The target is a bacterial cupin type-2 domain-containing protein.

Target sequence: MKKAELEQVKEFKNSDSCVALEYPLDDKDINAAVIKLDGRYPERGRAVNTDCKEMGYVIEGSGKLVIEDKTVELKKGDVVLIEAGEKYYLEGNLIMFVPCTPAWTPEQHKLVP

Starting minibinder sequence: QETEEDYLFWFQAYLQRAEMADDEDEEKYYLKKAYKAGKKLLKKIEDSEDGDEYKNSKEYIIYKKQVEAVAKKLGVEFDFDEQ

In silico complex, binder last:
Amino acid sequence: MKKAELEQVKEFKNSDSCVALEYPLDDKDINAAVIKLDGRYPERGRAVNTDCKEMGYVIEGSGKLVIEDKTVELKKGDVVLIEAGEKYYLEGNLIMFVPCTPAWTPEQHKLVP
Amino acid sequence: QETEEDYLFWFQAYLQRAEMADDEDEEKYYLKKAYKAGKKLLKKIEDSEDGDEYKNSKEYIIYKKQVEAVAKKLGVEFDFDEQ
């Protein structure tokens, strides 16, 4: 069993509009962060996770996920699952709980047109 | 096919993780990854410009200073310019 308290979260800035509050569970099979977005992420183009699935639960706010050939509206209480290899951008004012499996690492995250 | 934006994102991400590290082993692990990504970032910027024009880029100057600082923390000689 592993637990991380709120005071232990580590803040990582993905961009000017996107901040990740990562819980230090130190597990390679799954990790999670709270993502705060105010604007668009990435600022241009799209992101892709080459290795992990990224689940988002909308704690607060609203926005959209543009993913592959789809535009998906997001509102409080919604869950979305982004598969590895899917190219996406998020836009809105969102606070999301975002678990990833396997654990998210910078090198598996790419920025594409 | 890795791009300048990929290397910049990885460099900055690993720098932040090094800053938030709980101990010296974890810090060194992330600094090594940041250094690798940072050197590739600088190389990518150099290859994208003709001649020496990249040297006038404020962004290139900033990133180069950051990579130099990482090398110093790791105790390695920064020789990117001489590559």

All structures and binding effects here are model predictions, and experiments might show something different.

## Design 1: positions 10 and 16

The binder's tryptophan 10 changes to tyrosine and glutamine 16 to asparagine. In the first helix, Trp10 lies against the target's Pro106, Glu107 and Lys110 and hydrogen-bonds to the backbone of Pro106 and His109. Gln16 touches target Phe12 and bonds to the Lys13 backbone.

The result is a large predicted loss, with no reliable placement of the binder. Both replacements may be too short to reach their backbone partners.

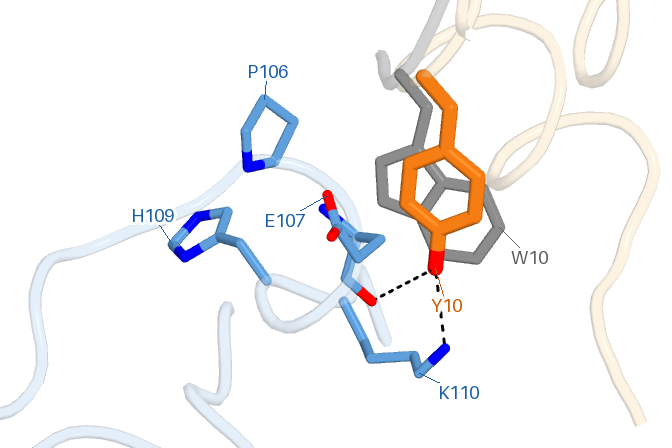
Tryptophan 10 to tyrosine near target Pro106, Glu107, His109 and Lys110, with the old side chain gray, the new one orange and target residues blue. Throughout, dashed lines are the polar contacts of just the one model drawn; the discussion ignores those that don't recur across predictions.

## Design 2: positions 9 and 17

Phenylalanine 9 becomes threonine and arginine 17 becomes asparagine. Phe9 nestles among target Asn14, Trp104, His109 and Leu111, while Arg17 rests on target Phe12 and Pro106 and forms a salt bridge with Glu22.

This design is predicted to bind much more weakly and has no dependable pose. Losing the ring, the charge or both could explain that.

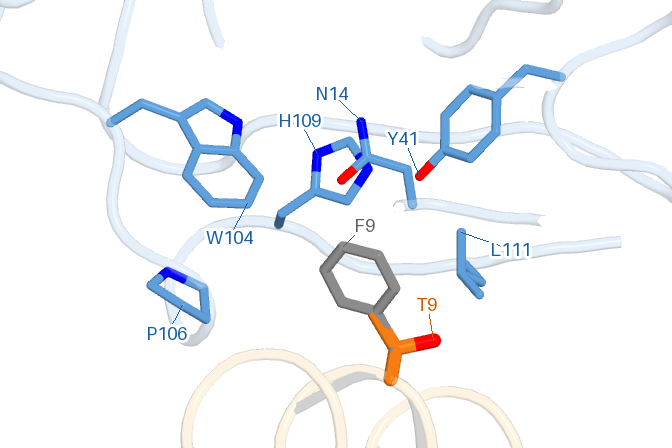
Phenylalanine 9 to threonine, overlaid on the earlier pose near target Asn14, Trp104, His109 and Leu111.

## Design 3: positions 10 and 17

Tryptophan 10 goes to asparagine and arginine 17 to isoleucine. Both original side chains cover target Pro106, and Arg17 also pairs with Glu22.

The design comes out far behind in the prediction, its position uncertain. Asparagine probably offers too little surface, and isoleucine cannot form a salt bridge.

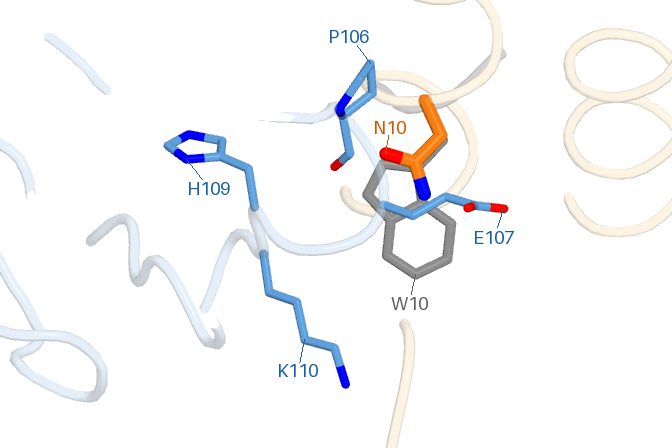
Tryptophan 10 to asparagine, overlaid on the earlier pose near target Pro106 and His109.

## Design 4: positions 10 and 14

The substitutions are tryptophan 10 to glutamate and tyrosine 14 to serine. Like Trp10, Tyr14 contacts target Pro106 and Glu107, and it hydrogen-bonds to the latter.

The modelled interface deteriorates. Neither new residue keeps a stable contact, although binder Tyr29 gains a bond to Glu107. Smaller polar groups seem poor covers for the nonpolar proline ring.

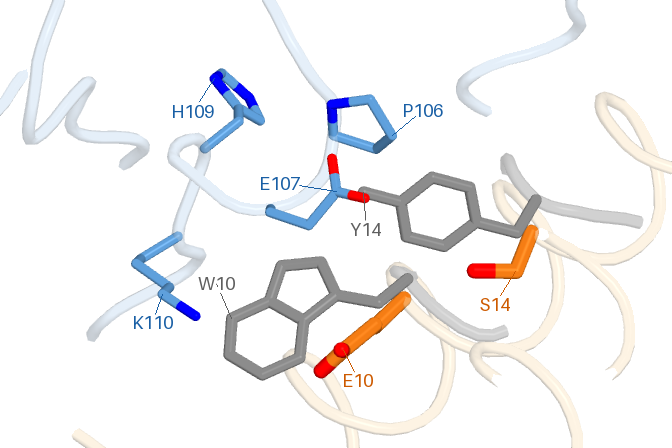
Tryptophan 10 to glutamate and tyrosine 14 to serine near target Pro106 and Glu107.

## Design 5: positions 5 and 10

Glutamate 5 changes to aspartate and tryptophan 10 to leucine. Glu5 pairs with target Arg44 and touches Leu111, while Trp10 spans target Pro106 to Lys110.

Binding is predicted to be worse. Asp5 preserves the old contacts, but Leu10 reaches only Pro106. This suggests that hydrophobicity cannot replace tryptophan's breadth and hydrogen bonding.

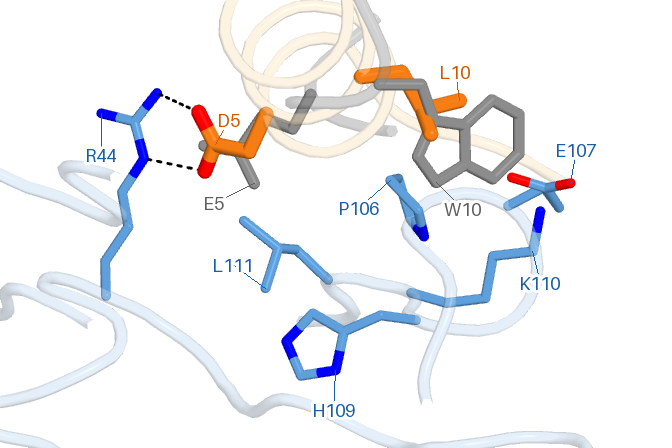
Tryptophan 10 to leucine and glutamate 5 to aspartate near target Arg44, Pro106 and Leu111.

## Design 6: positions 5 and 6

Glutamate 5, the partner of target Arg44, becomes lysine, and aspartate 6 becomes glutamate. Asp6 leans on target Lys110 and hydrogen-bonds to the Leu111 backbone.

There is a predicted loss. Lys5 brings a positive charge beside Arg44, probably causing repulsion, and Glu6 touches Leu111 without the hydrogen bond. Binder Phe9 also slips off Trp104 and His109.

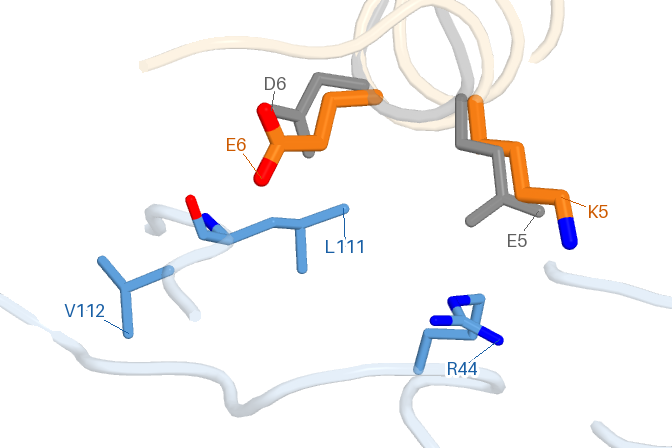
Aspartate 6 to glutamate and glutamate 5 to lysine near target Arg44 and Leu111, with the old binder overlaid on the new pose.

## Design 7: positions 6 and 13

Aspartate 6 goes to isoleucine and alanine 13 to methionine. Asp6 bonds to the target's Leu111 backbone, and Ala13 sits against target Pro106.

The design is predicted to bind far worse, and no convincing pose emerges. Isoleucine has no hydrogen-bonding group, and methionine may crowd the proline.

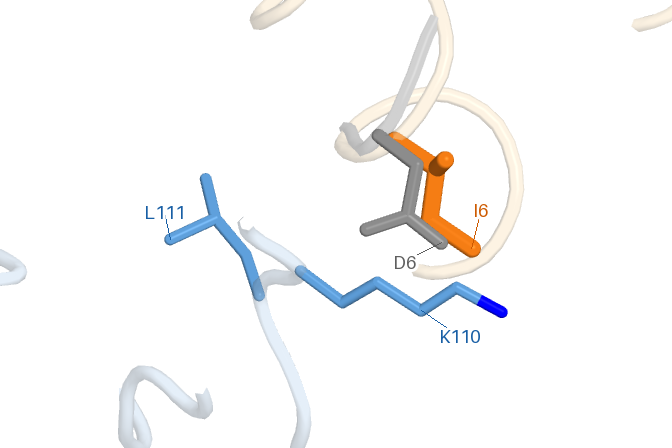
Aspartate 6 to isoleucine, overlaid on the earlier pose near target Lys110 and Leu111.

## Design 8: positions 3 and 14

Threonine 3 becomes tryptophan and tyrosine 14 becomes histidine. Thr3, in a loop, only grazes target Leu111, whereas Tyr14 engages target Pro106 and Glu107.

The modelled interface deteriorates sharply, leaving the pose unresolved. Added bulk at 3 or a more polar ring at 14 might be responsible.

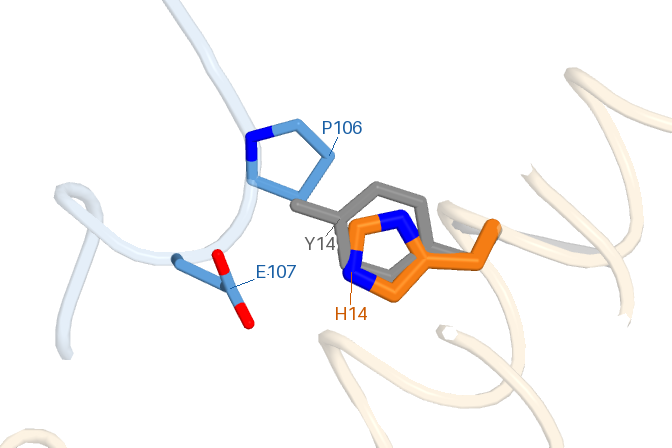
Tyrosine 14 to histidine, overlaid on the earlier pose near target Pro106 and Glu107.

## Design 9: positions 14 and 33

Tyrosine 14 changes to valine and lysine 33 to arginine. Tyr14 hydrogen-bonds to target Glu107, and Lys33 reaches from the second helix to form a salt bridge with it.

Predicted binding is essentially unchanged, and the starting design remains the current lead. Val14 touches only Pro106, Arg33 keeps the bridge, and binder Phe9 gains contact with Pro106. Tyrosine's hydrogen bond appears dispensable in this combination.

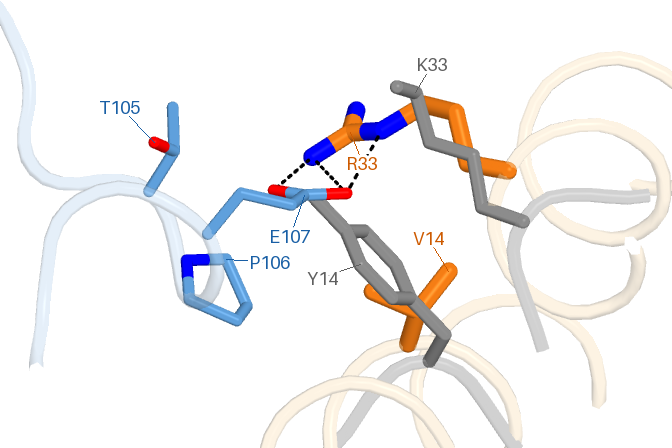
Tyrosine 14 to valine and lysine 33 to arginine near target Pro106 and Glu107.

## Design 10: positions 9 and 33

Phenylalanine 9 and lysine 33 each change to histidine. Phe9 sits by target Trp104 and Leu111, and Lys33 pairs with target Glu107.

A large predicted loss follows, with no trustworthy pose. Histidine is more polar than phenylalanine and usually uncharged, so it may serve neither role.

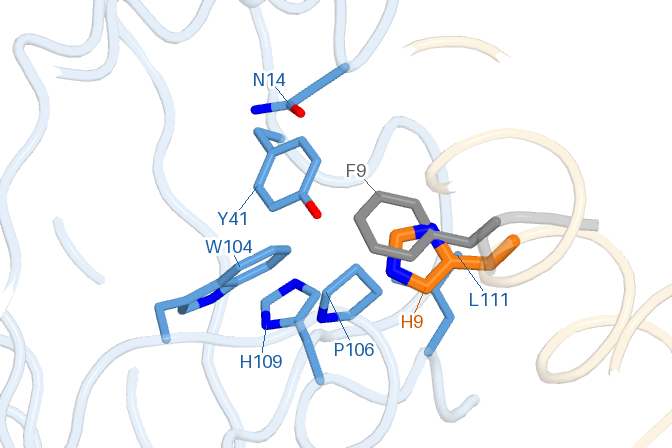
Phenylalanine 9 to histidine near target Asn14, Trp104, His109 and Leu111.

## Design 11: positions 20 and 26

Methionine 20 becomes arginine and glutamate 26 becomes tryptophan. Met20 lies on target Lys10 and Phe12, and its backbone hydrogen-bonds to Lys10. Glu26, in the second helix, forms a salt bridge with that lysine.

The design falls far behind in the prediction and cannot be placed reliably. Adding positive charge near Lys10 while removing negative charge is a plausible cause.

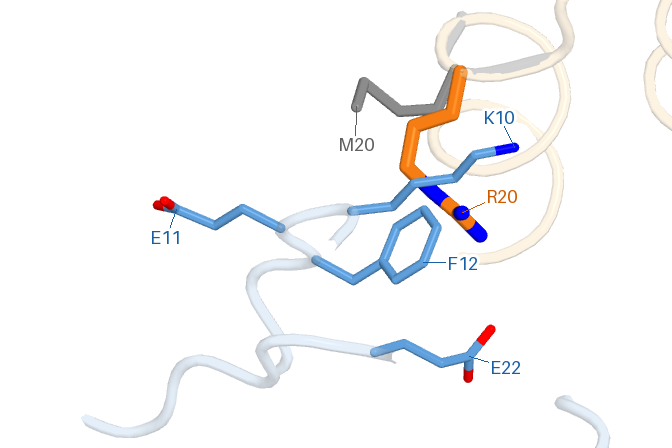
Methionine 20 to arginine, overlaid on the earlier pose near target Lys10 and Phe12.

## Design 12: positions 6 and 20

Aspartate 6 goes to glutamate and methionine 20 to phenylalanine. Asp6 contacts target Lys110 and Leu111, and Met20 contacts target Lys10 and Phe12.

Much weaker binding is predicted. Phe20 retains methionine's contacts, but Glu6 again lacks the backbone bond, and binder Glu26 loses its bridge to Lys10. These changes may contribute, though they hardly explain so large a loss.

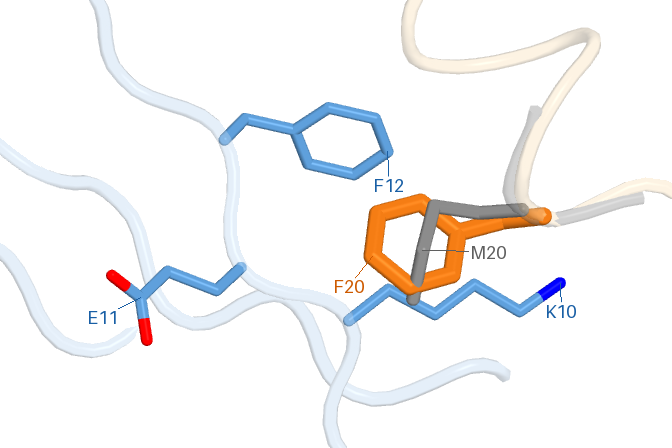
Methionine 20 to phenylalanine near target Lys10, Glu11 and Phe12.

## Design 13: positions 5 and 6

Glutamate 5 becomes aspartate and aspartate 6 becomes glutamine. Glu5 pairs with target Arg44, Asp6 rests on target Lys110, and both contact Leu111.

The design is predicted to bind more tightly and becomes the current lead. Asp5 keeps the salt bridge but leaves Leu111, while Gln6 keeps the packing and backbone bond. An amide can both donate and accept hydrogen bonds, which may suit exposed backbone. However, binder Trp10 and Tyr14 lose some contacts, so the gain has no clear explanation.

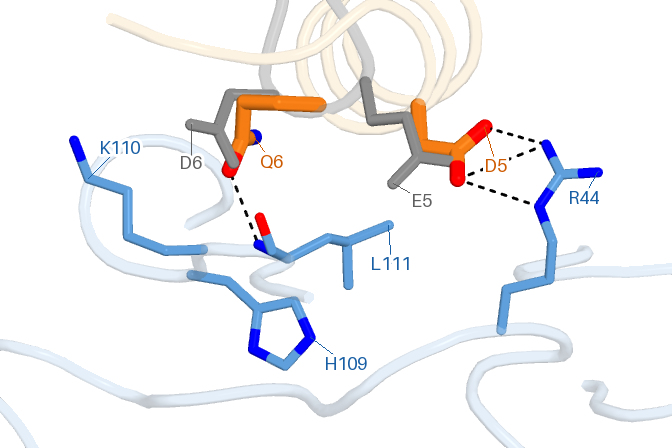
Aspartate 6 to glutamine and glutamate 5 to aspartate near target Arg44, Lys110 and Leu111.

## Design 14: positions 6 and 10

In the new lead, glutamine 6 changes to asparagine and tryptophan 10 to arginine. Both touch target Lys110, with Gln6 bonding to the backbone of Leu111 and Trp10 to that of Pro106.

The predicted loss is large. Asn6 preserves its predecessor's contacts, but Arg10 leaves Pro106, touches Glu107 and puts positive charge near Lys110, making it the likelier cause.

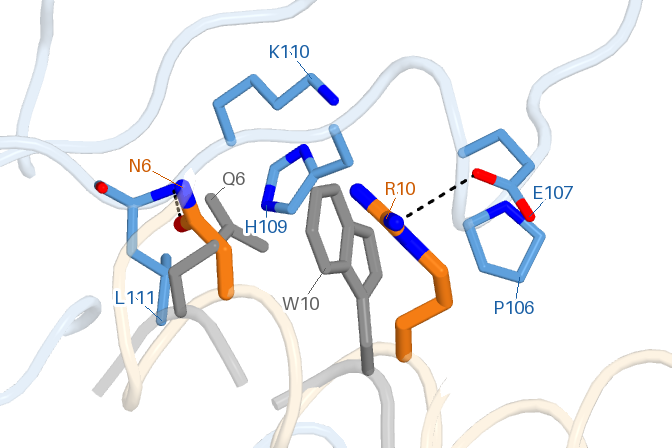
Tryptophan 10 to arginine and glutamine 6 to asparagine near target Pro106, Glu107, Lys110 and Leu111.

## Design 15: positions 17 and 33

Arginine 17 and lysine 33 each become glutamate. They pair with target Glu22 and Glu107, respectively.

This design is predicted to bind much worse and finds no settled pose. Both attractions presumably turn into repulsions.

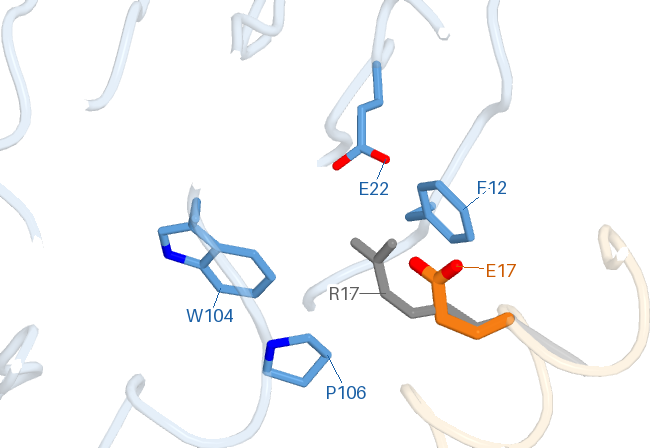
Arginine 17 to glutamate, overlaid on the earlier pose near target Phe12, Glu22 and Pro106.

## Design 16: positions 6 and 14

Glutamine 6 goes to leucine and tyrosine 14 to methionine. Gln6 bonds to the target's Leu111 backbone, and Tyr14 covers target Pro106 and Glu107.

The modelled interface deteriorates greatly, and the pose is uncertain. Like isoleucine earlier, leucine cannot supply the side-chain hydrogen bond at 6, although Met14 may share the blame.

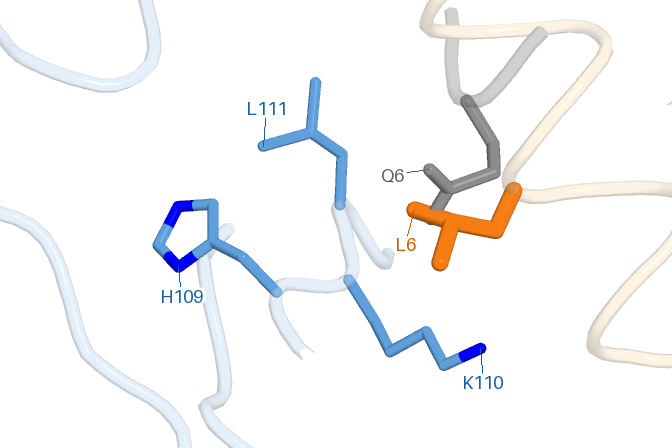
Glutamine 6 to leucine near target His109, Lys110 and Leu111.

## Design 17: positions 13 and 20

Alanine 13 becomes asparagine and methionine 20 becomes histidine. Ala13 touches target Pro106, and Met20 engages target Lys10 and Phe12.

The design comes out ahead in the prediction, and both substitutions are kept. Asn13 stays on Pro106, and binder Tyr14 regains its bond to Glu107. His20 preserves the old contacts and adds a hydrogen bond to the target's Glu11 backbone. Its ring can both pack and bond, which may explain the gain, though Asn13 could also contribute.

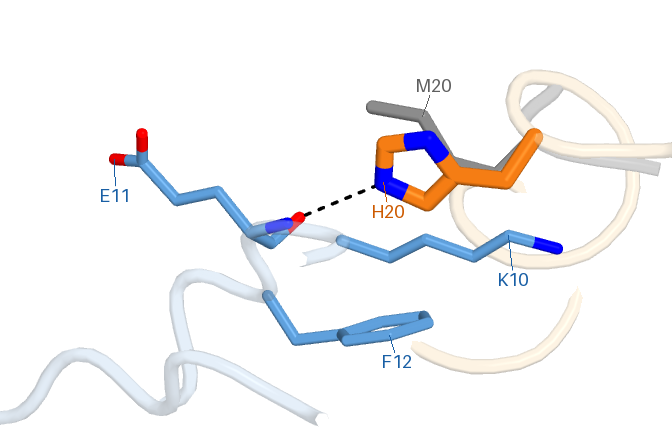
Methionine 20 to histidine near target Lys10, Glu11 and Phe12.

## What the predictions favor

Design 17 is the best overall, carrying Asp5, Gln6, Asn13 and His20. It is predicted to bind far better than the start, with a confidently modelled interface.

Final sequence: QETEDQYLFWFQNYLQRAEHADDEDEEKYYLKKAYKAGKKLLKKIEDSEDGDEYKNSKEYIIYKKQVEAVAKKLGVEFDFDEQ

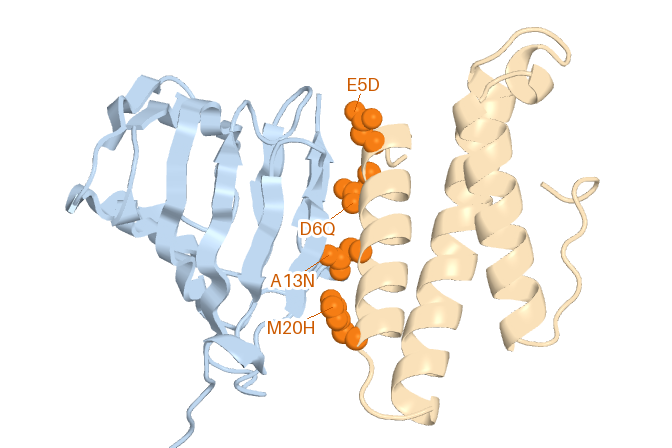
The final complex, with the target pale blue, the binder pale orange and side chains that differ from the start as orange spheres.

Because substitutions come in pairs, each positional preference is an inference. The first helix carries most of the interface. The predictions favor keeping Phe9 against target Trp104 and Leu111, Trp10 across Pro106 and Lys110, and Arg17 between Phe12, Pro106 and Glu22. Every design replacing one of them falls behind.

Exposed target backbone appears to suit polar partners: Gln6 for His109 and Leu111, Gln16 for Lys13, and His20 for Glu11. Beside target Pro106, position 13 accommodates alanine or asparagine, and position 14 takes tyrosine, or valine when paired with Arg33.

The predictions also favor an acid at 5 facing target Arg44 and a base at 33 facing Glu107. They disfavor reversing those charges, putting glutamate or a hydrophobic residue at 6, and placing positive charge beside the target's Lys10 or Lys110.